# Mutating a nanobody against a stable fly odorant binding protein

The target was an odorant binding protein from Stomoxys calcitrans: MKFMVILLAIFACVSADDWTPKKSREIREIRQACMETISLTESQKKKIENFDFPNDEAVRKYIVCTLEKMEICCTSHGFHVNRLIKQTNKDLGSEQGKDVVEECLRNNPKGDNEIEIYAHDVYTCLIDEVTKIIES

The starting nanobody, numbered sequentially along its chain: QVQLVETGGGLVQAGGSLRLSCAASGNISRFSAMGWFRQAPGKQRELVAAIAKDGTTDYADSVKGRFTISRDNTKGSVYLQMNSLKPEDTAVYYCAADLEILLFGEKEYWGRGTQVTVSS

Computed backbone of the complex, before any changes:
């Protein structure tokens, strides 16, 4: 066994993330499952359907539920940043997702925040930036 | 802010025609679908016609062969050509659009509606 064989194995593992952006049907099923699991009021549901995610405990849990099922969040370190970028690029139909995600992460560092609070901060930043681009 | 504005409603005799127009603001190329719904007094709102981003259309059985939906992405407009109108077509007609942003969900946009009245 030589360093070349070990390096090839390590390099292959590092360079092979099999995750792909989730598609419409799969994401609808994820949202439905999270709506059934998390106890949201009818008012909260109507707001979410309008891309309004108030900073309520139930809404934060809903966001985390969806992000975890999408496999974009939540490790102890926060987001899978490359996956979040890929999903955002798919929604934008362009490569602008990198700049958008990095700006939102820079402006909303996790620090000592609980994961649900951190996720909500980044998620609502992404809503603002993505909708500005789409509605321009 | 996306806004949908319907025009072209009115009173028409049975057998006549109307053309509804829906002007949308914003970048409508991002909408997954646009369409027309109608609601008669005492009835639930029902789909009349829809057109997807790829041009695929869907029609309610009651209007097939009489109504035609079309979409002009450069003008941001959706049209409903209504021919051979019947009294049972009398309703408020609503333009609707569906925006899907996979990360956040789906958001529906609705116009205020336009009255269509078909007299016998």

Every structure and binding outcome here was computed, not measured.

## p.Asn27Ile + p.Ile101Arg + p.Glu106Asp

The nanobody's Asn27, in CDR1, grazed target Ile134 and Ser136. In CDR3, Ile101 lay against target Phe51, Asp91, Val130 and Ile134, while Glu106 formed a salt bridge with target Arg28. The variant was predicted to impair binding severely and gave no reliable pose. Arginine's charge may have clashed with the largely hydrophobic patch, though no mutation was isolated.

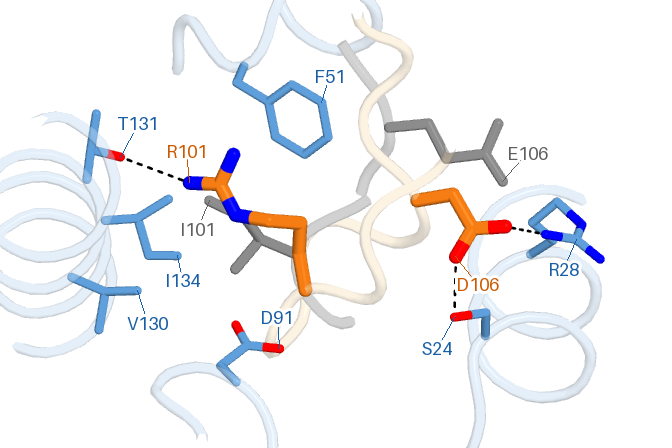
p.Ile101Arg and p.Glu106Asp with target Arg28, Phe51, Asp91 and Ile134, showing old side chains in gray, new ones in orange and target residues in blue. These views use one predicted model apiece and draw its polar contacts as dashes; the text counts only contacts that most of the models share.

## p.Lys107Asn

Lys107, in CDR3, rested on target Asn50 and Phe51. Replacing it was predicted to impair binding. Asparagine hydrogen-bonded to the backbone of target Glu49 instead, and the nanobody's Tyr109 lost its hydrogen bond to target Glu135. Lysine's length and charge probably suited this spot better.

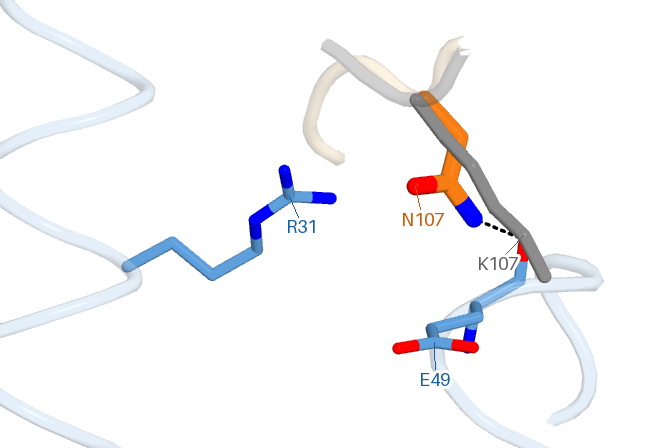
p.Lys107Asn with target Arg31 and Glu49, the old binder overlaid on the new pose.

## p.Ser29Phe + p.Leu102Ser + p.Glu106Ser

CDR1's Ser29 had no lasting target contact, and Glu106 paired with target Arg28. Leu102 touched target Lys23, Ser24, Ile27, Lys90 and Asp91, its backbone hydrogen-bonding to Arg31 and Asp91. This combination was predicted to improve binding and became the incumbent.

Ser102 kept those backbone bonds and added hydrogen bonds to target Gln87 and Asp91, while the nanobody's Asn27 gained backbone bonds to target Ile134 and Ser136. Phe29 made no stable contact, and Ser106 gave up the salt bridge. A small hydroxyl plausibly suited the polar surroundings of position 102, but the credit belongs to the set.

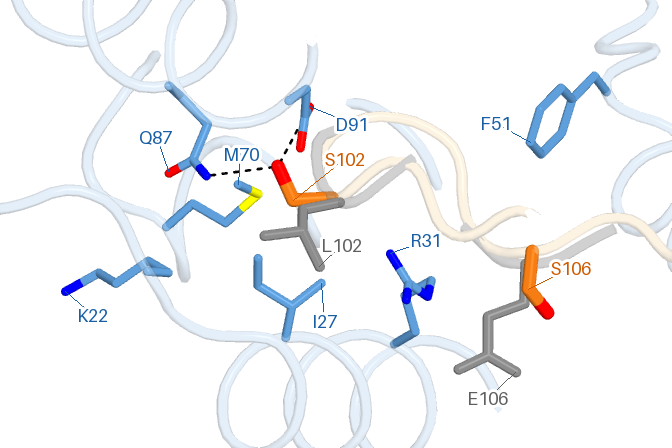
p.Leu102Ser and p.Glu106Ser with target Ile27, Arg31, Gln87 and Asp91.

## p.Phe31Trp + p.Leu103Ser + p.Phe104Ser

CDR1's Phe31 leaned on target Leu92 and Ile134. Leu103 met target Leu84, Gln87 and Thr88, and Phe104 nestled among target Phe51, Tyr123, Leu126, Ile127 and Val130. The mutations were predicted to impair binding drastically, with no dependable pose emerging. The serines probably removed too much nonpolar surface, although the bulkier tryptophan may have contributed.

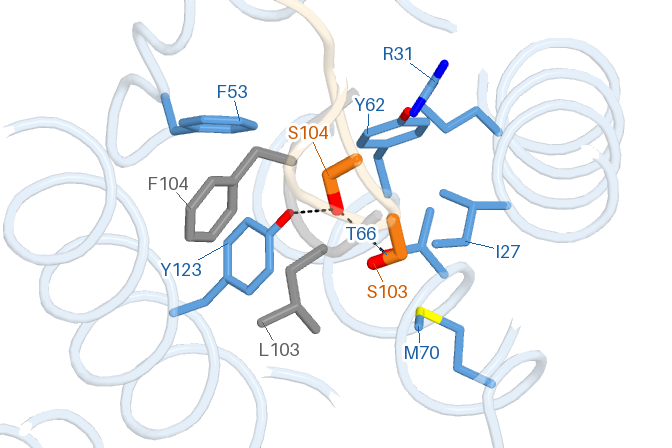
p.Leu103Ser and p.Phe104Ser with target Ile27, Phe53, Met70 and Tyr123.

## p.Thr57Glu

Thr57, in CDR2, had no regular contact with the target. Predicted binding was essentially unchanged, so the incumbent stayed. Glutamate found no partner either, presumably being too distant for its charge to matter.

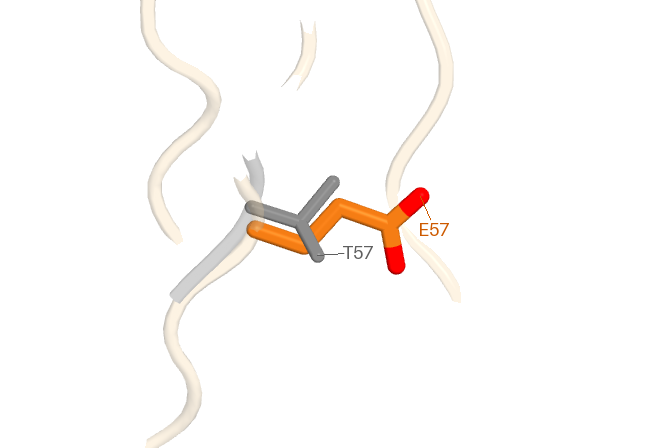
p.Thr57Glu, with no target residue close enough to draw.

## p.Leu103Phe + p.Gly105Glu + p.Ser106Ile

Leu103 sat against target Leu84, Gln87 and Thr88, with backbone hydrogen bonds to Asp91 and Tyr123. Gly105 brushed target Arg31 and Phe51, and Ser106 brushed Glu49 and Phe51. Together, the changes were predicted to impair binding greatly.

Phe103 contacted target Leu84, Tyr123 and Leu126, Glu105 paired with target Arg31, and Ile106 touched target Arg28. However, the pose moved, breaking Glu100's salt bridge to target Arg28 and Ser102's hydrogen bond to target Gln87. The loop may have been unable to hold the added bulk in place.

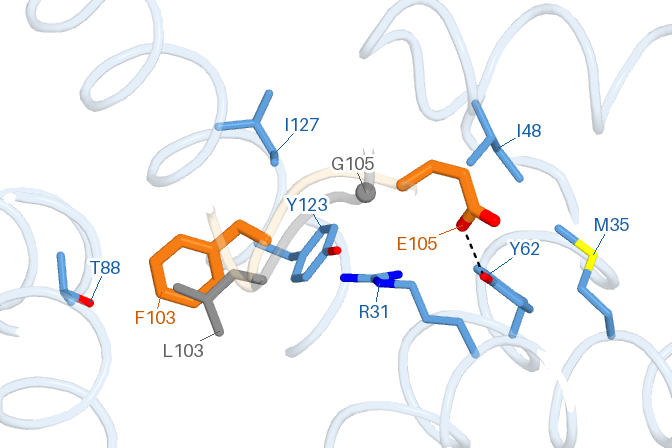
p.Leu103Phe and p.Gly105Glu with target Arg31, Ile48, Tyr62 and Tyr123.

## p.Phe31Gly

The nanobody's Phe31 covered target Leu92 and Ile134. Removing its side chain was predicted to impair binding. Glycine made no lasting contact, and the nanobody's Asn27 and Ile28 lost backbone bonds to target Ser136 and Ile134, respectively. The ring likely both buried hydrophobic surface and braced CDR1.

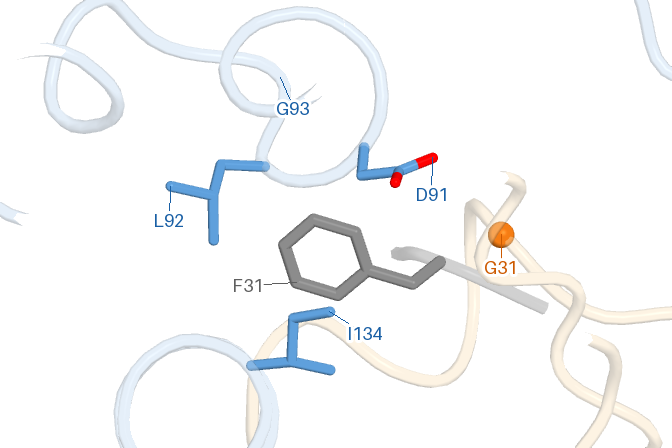
p.Phe31Gly with target Leu92 and Ile134.

## p.Gly26Ser + p.Leu99Met + p.Leu103His

CDR1's Gly26 skimmed the target's C-terminus, from Ile134 to Ser136. In CDR3, Leu99 touched target Ile134, and Leu103 touched Leu84, Gln87 and Thr88. This variant was predicted to impair binding sharply and yielded no trustworthy pose. A polar histidine ring may have fitted leucine's site poorly, but the other mutations could share the blame.

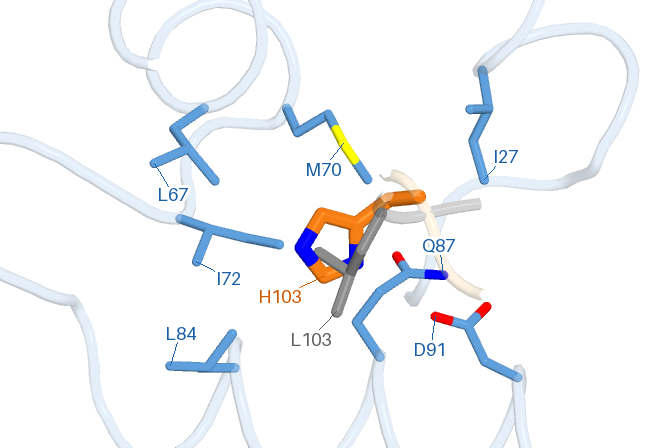
p.Leu103His with target Met70, Leu84, Gln87 and Asp91.

## p.Ile101Leu

Ile101 occupied the patch formed by target Phe51, Asp91, Val130 and Ile134. Its isomer was predicted to improve binding, and the variant became the incumbent.

Leucine kept the same partners. Nearby, Leu103 gained target Met70 but lost Thr88 and its backbone bond to Asp91, and Ser102 left target Ile27. These exchanges do not clearly explain the gain; perhaps branching farther from the backbone let the loop settle better.

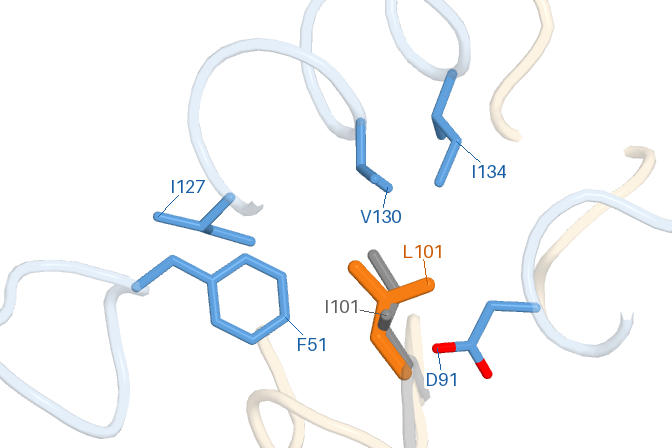
p.Ile101Leu with target Phe51, Asp91, Val130 and Ile134.

## p.Arg30Tyr + p.Asp58Tyr + p.Asp98Val

CDR1's Arg30 only glanced off target Leu92, while Asp58 in CDR2 and Asp98 in CDR3 had no consistent target contact. Predicted binding stayed about level, and the variant was set aside. None of the new side chains engaged the target steadily, which may explain the indifference.

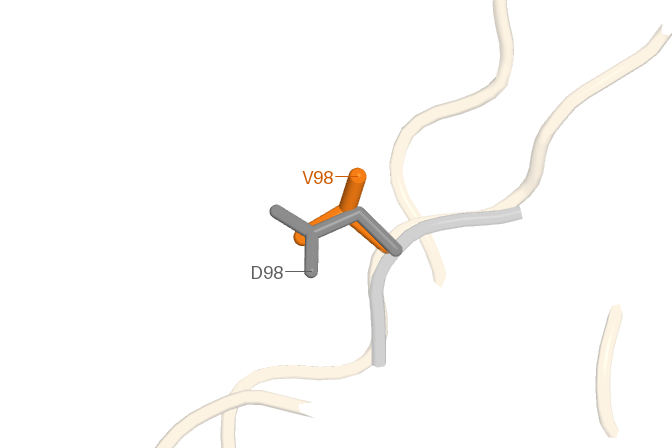
p.Asp98Val, with no target residue near enough to show.

## p.Arg30Tyr + p.Ser32Ala + p.Asp58Tyr

Arg30 again started in faint contact with target Leu92, and neither CDR1's Ser32 nor Asp58 held on to the target. The trio was predicted to improve binding and took over as incumbent.

The new residues made no stable contacts, but Lys107 gained a salt bridge to target Glu135, and Tyr109 settled against that same glutamate. The effect was presumably indirect. Since the preceding variant shared the tyrosines, either Ala32 helped here or Val98 had masked a benefit there.

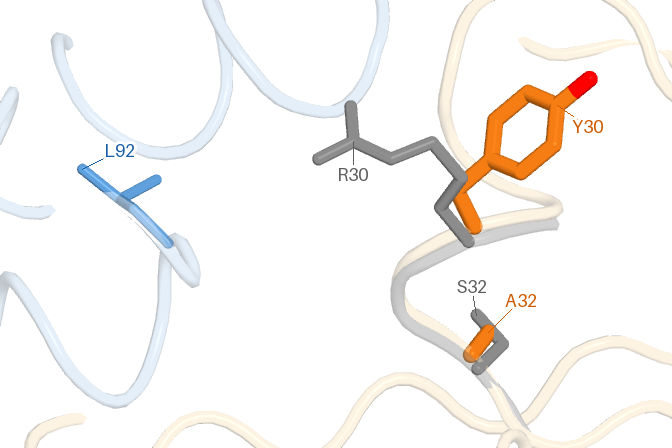
p.Arg30Tyr and p.Ser32Ala with target Leu92.

## p.Glu100Gln + p.Leu103Ile + p.Gly105Lys

CDR3's Glu100 formed salt bridges with target Arg28 and Arg31. Leu103 contacted target Met70, Leu84 and Gln87, and Gly105 lightly touched target Arg31 and Phe51. The variant was predicted to impair binding heavily.

In a shifted pose, Gln100 merely grazed target Ser24, Ile103 kept target Met70 but lost Leu84 and Gln87, and Lys105 paired with target Glu135. Removing an acid and adding a base near the target's arginines was a plausible cause, though not separable from the change at 103.

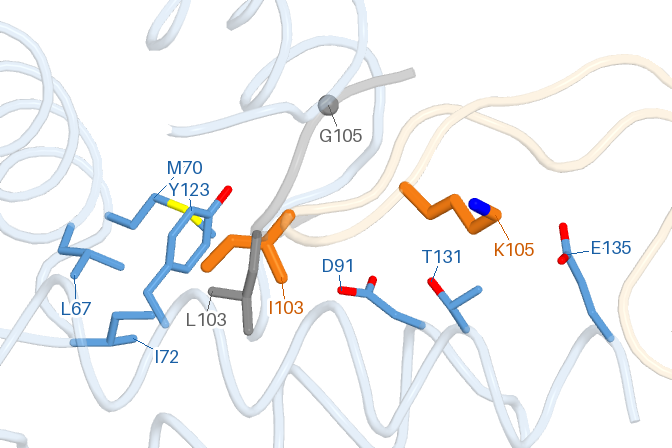
p.Leu103Ile and p.Gly105Lys with target Met70, Tyr123 and Glu135.

## p.Gly26Ser + p.Leu101His + p.Ser102Met

Gly26 lay loosely beside target Glu135 and Ser136. Leu101 covered target Phe51, Asp91, Val130 and Ile134, and Ser102 hydrogen-bonded to target Arg31, Gln87 and Asp91. These substitutions were predicted to impair binding by a wide margin.

Ser26 touched target Glu135, and the pose rearranged, putting His101 against target Ser24 and Met102 against target Ile134. Glu100 lost its salt bridge to target Arg31. Swapping the polar and nonpolar roles of 101 and 102 may have pulled the loop out of register.

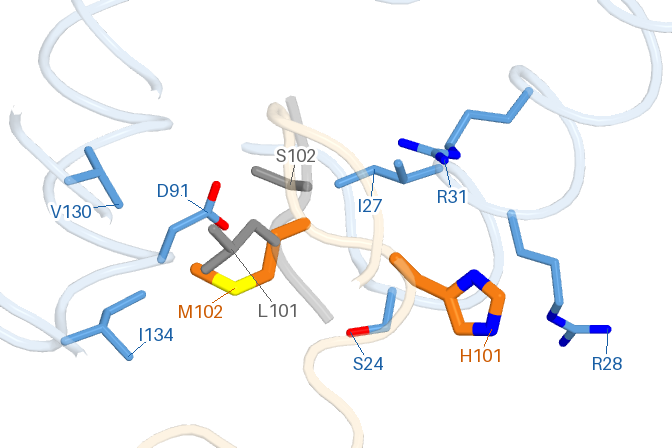
p.Leu101His and p.Ser102Met with target Ser24, Arg31, Asp91 and Ile134.

## p.Leu103Arg

Leu103 rested among target Met70, Leu84 and Gln87, its backbone bonded to Tyr123. Arginine here was predicted to impair binding. It gained a salt bridge to target Asp91 and a hydrogen bond to Thr88, but left Leu84. Meanwhile, Glu100 and Ser102 lost their bonds to target Arg31, and Ser102 its hydrogen bond to Gln87. Accommodating the long, charged side chain apparently cost more than it returned.

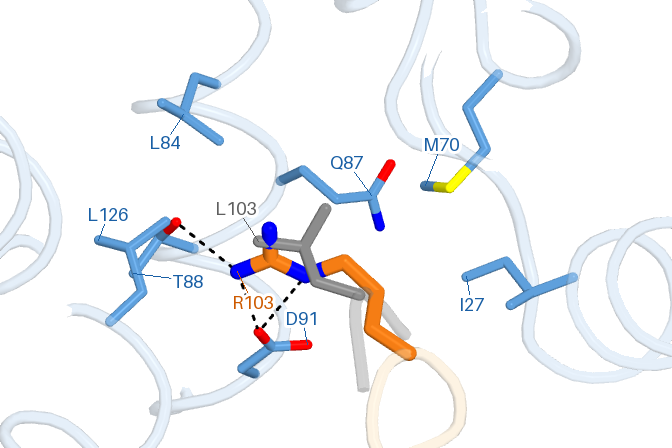
p.Leu103Arg with target Met70, Leu84, Thr88 and Asp91.

## p.Leu99Ile + p.Ser102Gln + p.Phe104His

Leu99 spanned target Phe51 and Ile134, Ser102 bonded to target Arg31, Gln87 and Asp91, and Phe104 lay among target Phe51, Tyr123, Leu126 and Ile127. The set was predicted to impair binding profoundly.

Ile99 lost target Phe51, and His104 lost target Tyr123 and Leu126. Gln102 preserved most of serine's hydrogen bonding. Thinner hydrophobic packing therefore seemed the likelier problem, though no mutation was tested alone.

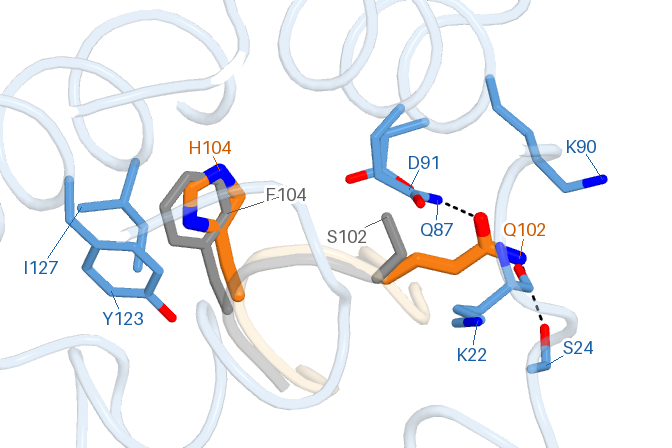
p.Ser102Gln and p.Phe104His with target Gln87, Asp91, Tyr123 and Ile127.

## p.Gly26Phe

Gly26 made only fleeting contact with target Glu135 and Ser136. Adding a ring was predicted to impair binding. Phe26 leaned on target Glu135, but the neighboring Asn27 lost its hydrogen bonds to the backbone of target Ile133 and Ile134. Glycine's small size or flexibility probably let CDR1 lie close to the target's tail.

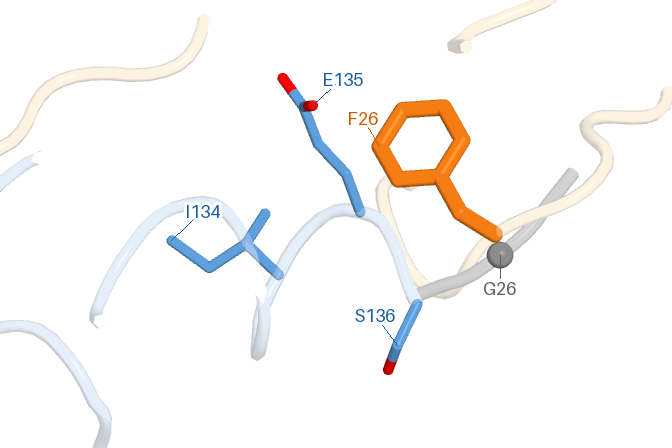
p.Gly26Phe with target Ile134, Glu135 and Ser136.

## The resulting design and what this target favors

The best design carried p.Ser29Phe + p.Arg30Tyr + p.Ser32Ala + p.Asp58Tyr + p.Ile101Leu + p.Leu102Ser + p.Glu106Ser. It was predicted to improve binding greatly over the start, with a confidently modelled interface.

Its sequence: QVQLVETGGGLVQAGGSLRLSCAASGNIFYFAAMGWFRQAPGKQRELVAAIAKDGTTYYADSVKGRFTISRDNTKGSVYLQMNSLKPEDTAVYYCAADLELSLFGSKEYWGRGTQVTVSS

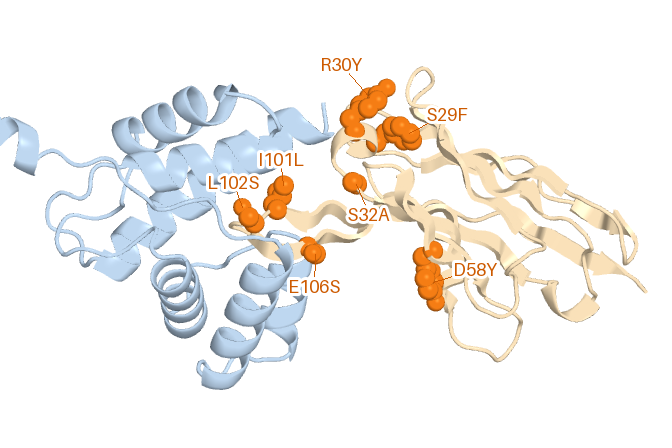
The final complex, with the target in pale blue, the binder in pale orange and side chains that differ from the start as orange spheres.

The predictions favored a hydrophobic CDR3 core: leucines at 99 and 101 against target Phe51 and Ile134, Leu103 against target Met70 and Leu84, and Phe104 against target Phe51, Tyr123, Leu126 and Ile127. Around it, they favored an acid at 100 for target Arg28 and Arg31, a small hydroxyl at 102 for target Gln87 and Asp91, and Lys107 and Tyr109 for target Glu135. In CDR1, Gly26 and Phe31 appeared to support the bonds from Asn27 and Ile28 to the target's C-terminal backbone. Evidence was firmest at 26, 31, 101, 103 and 107, which were mutated alone.

The predictions argued against polar or charged residues at 101, 103 and 104, bulk at 26, stripping the ring from 31, shortening Lys107 and, less certainly, adding a charged side chain at 105. New salt bridges did not rescue variants that disturbed the existing CDR3 contacts.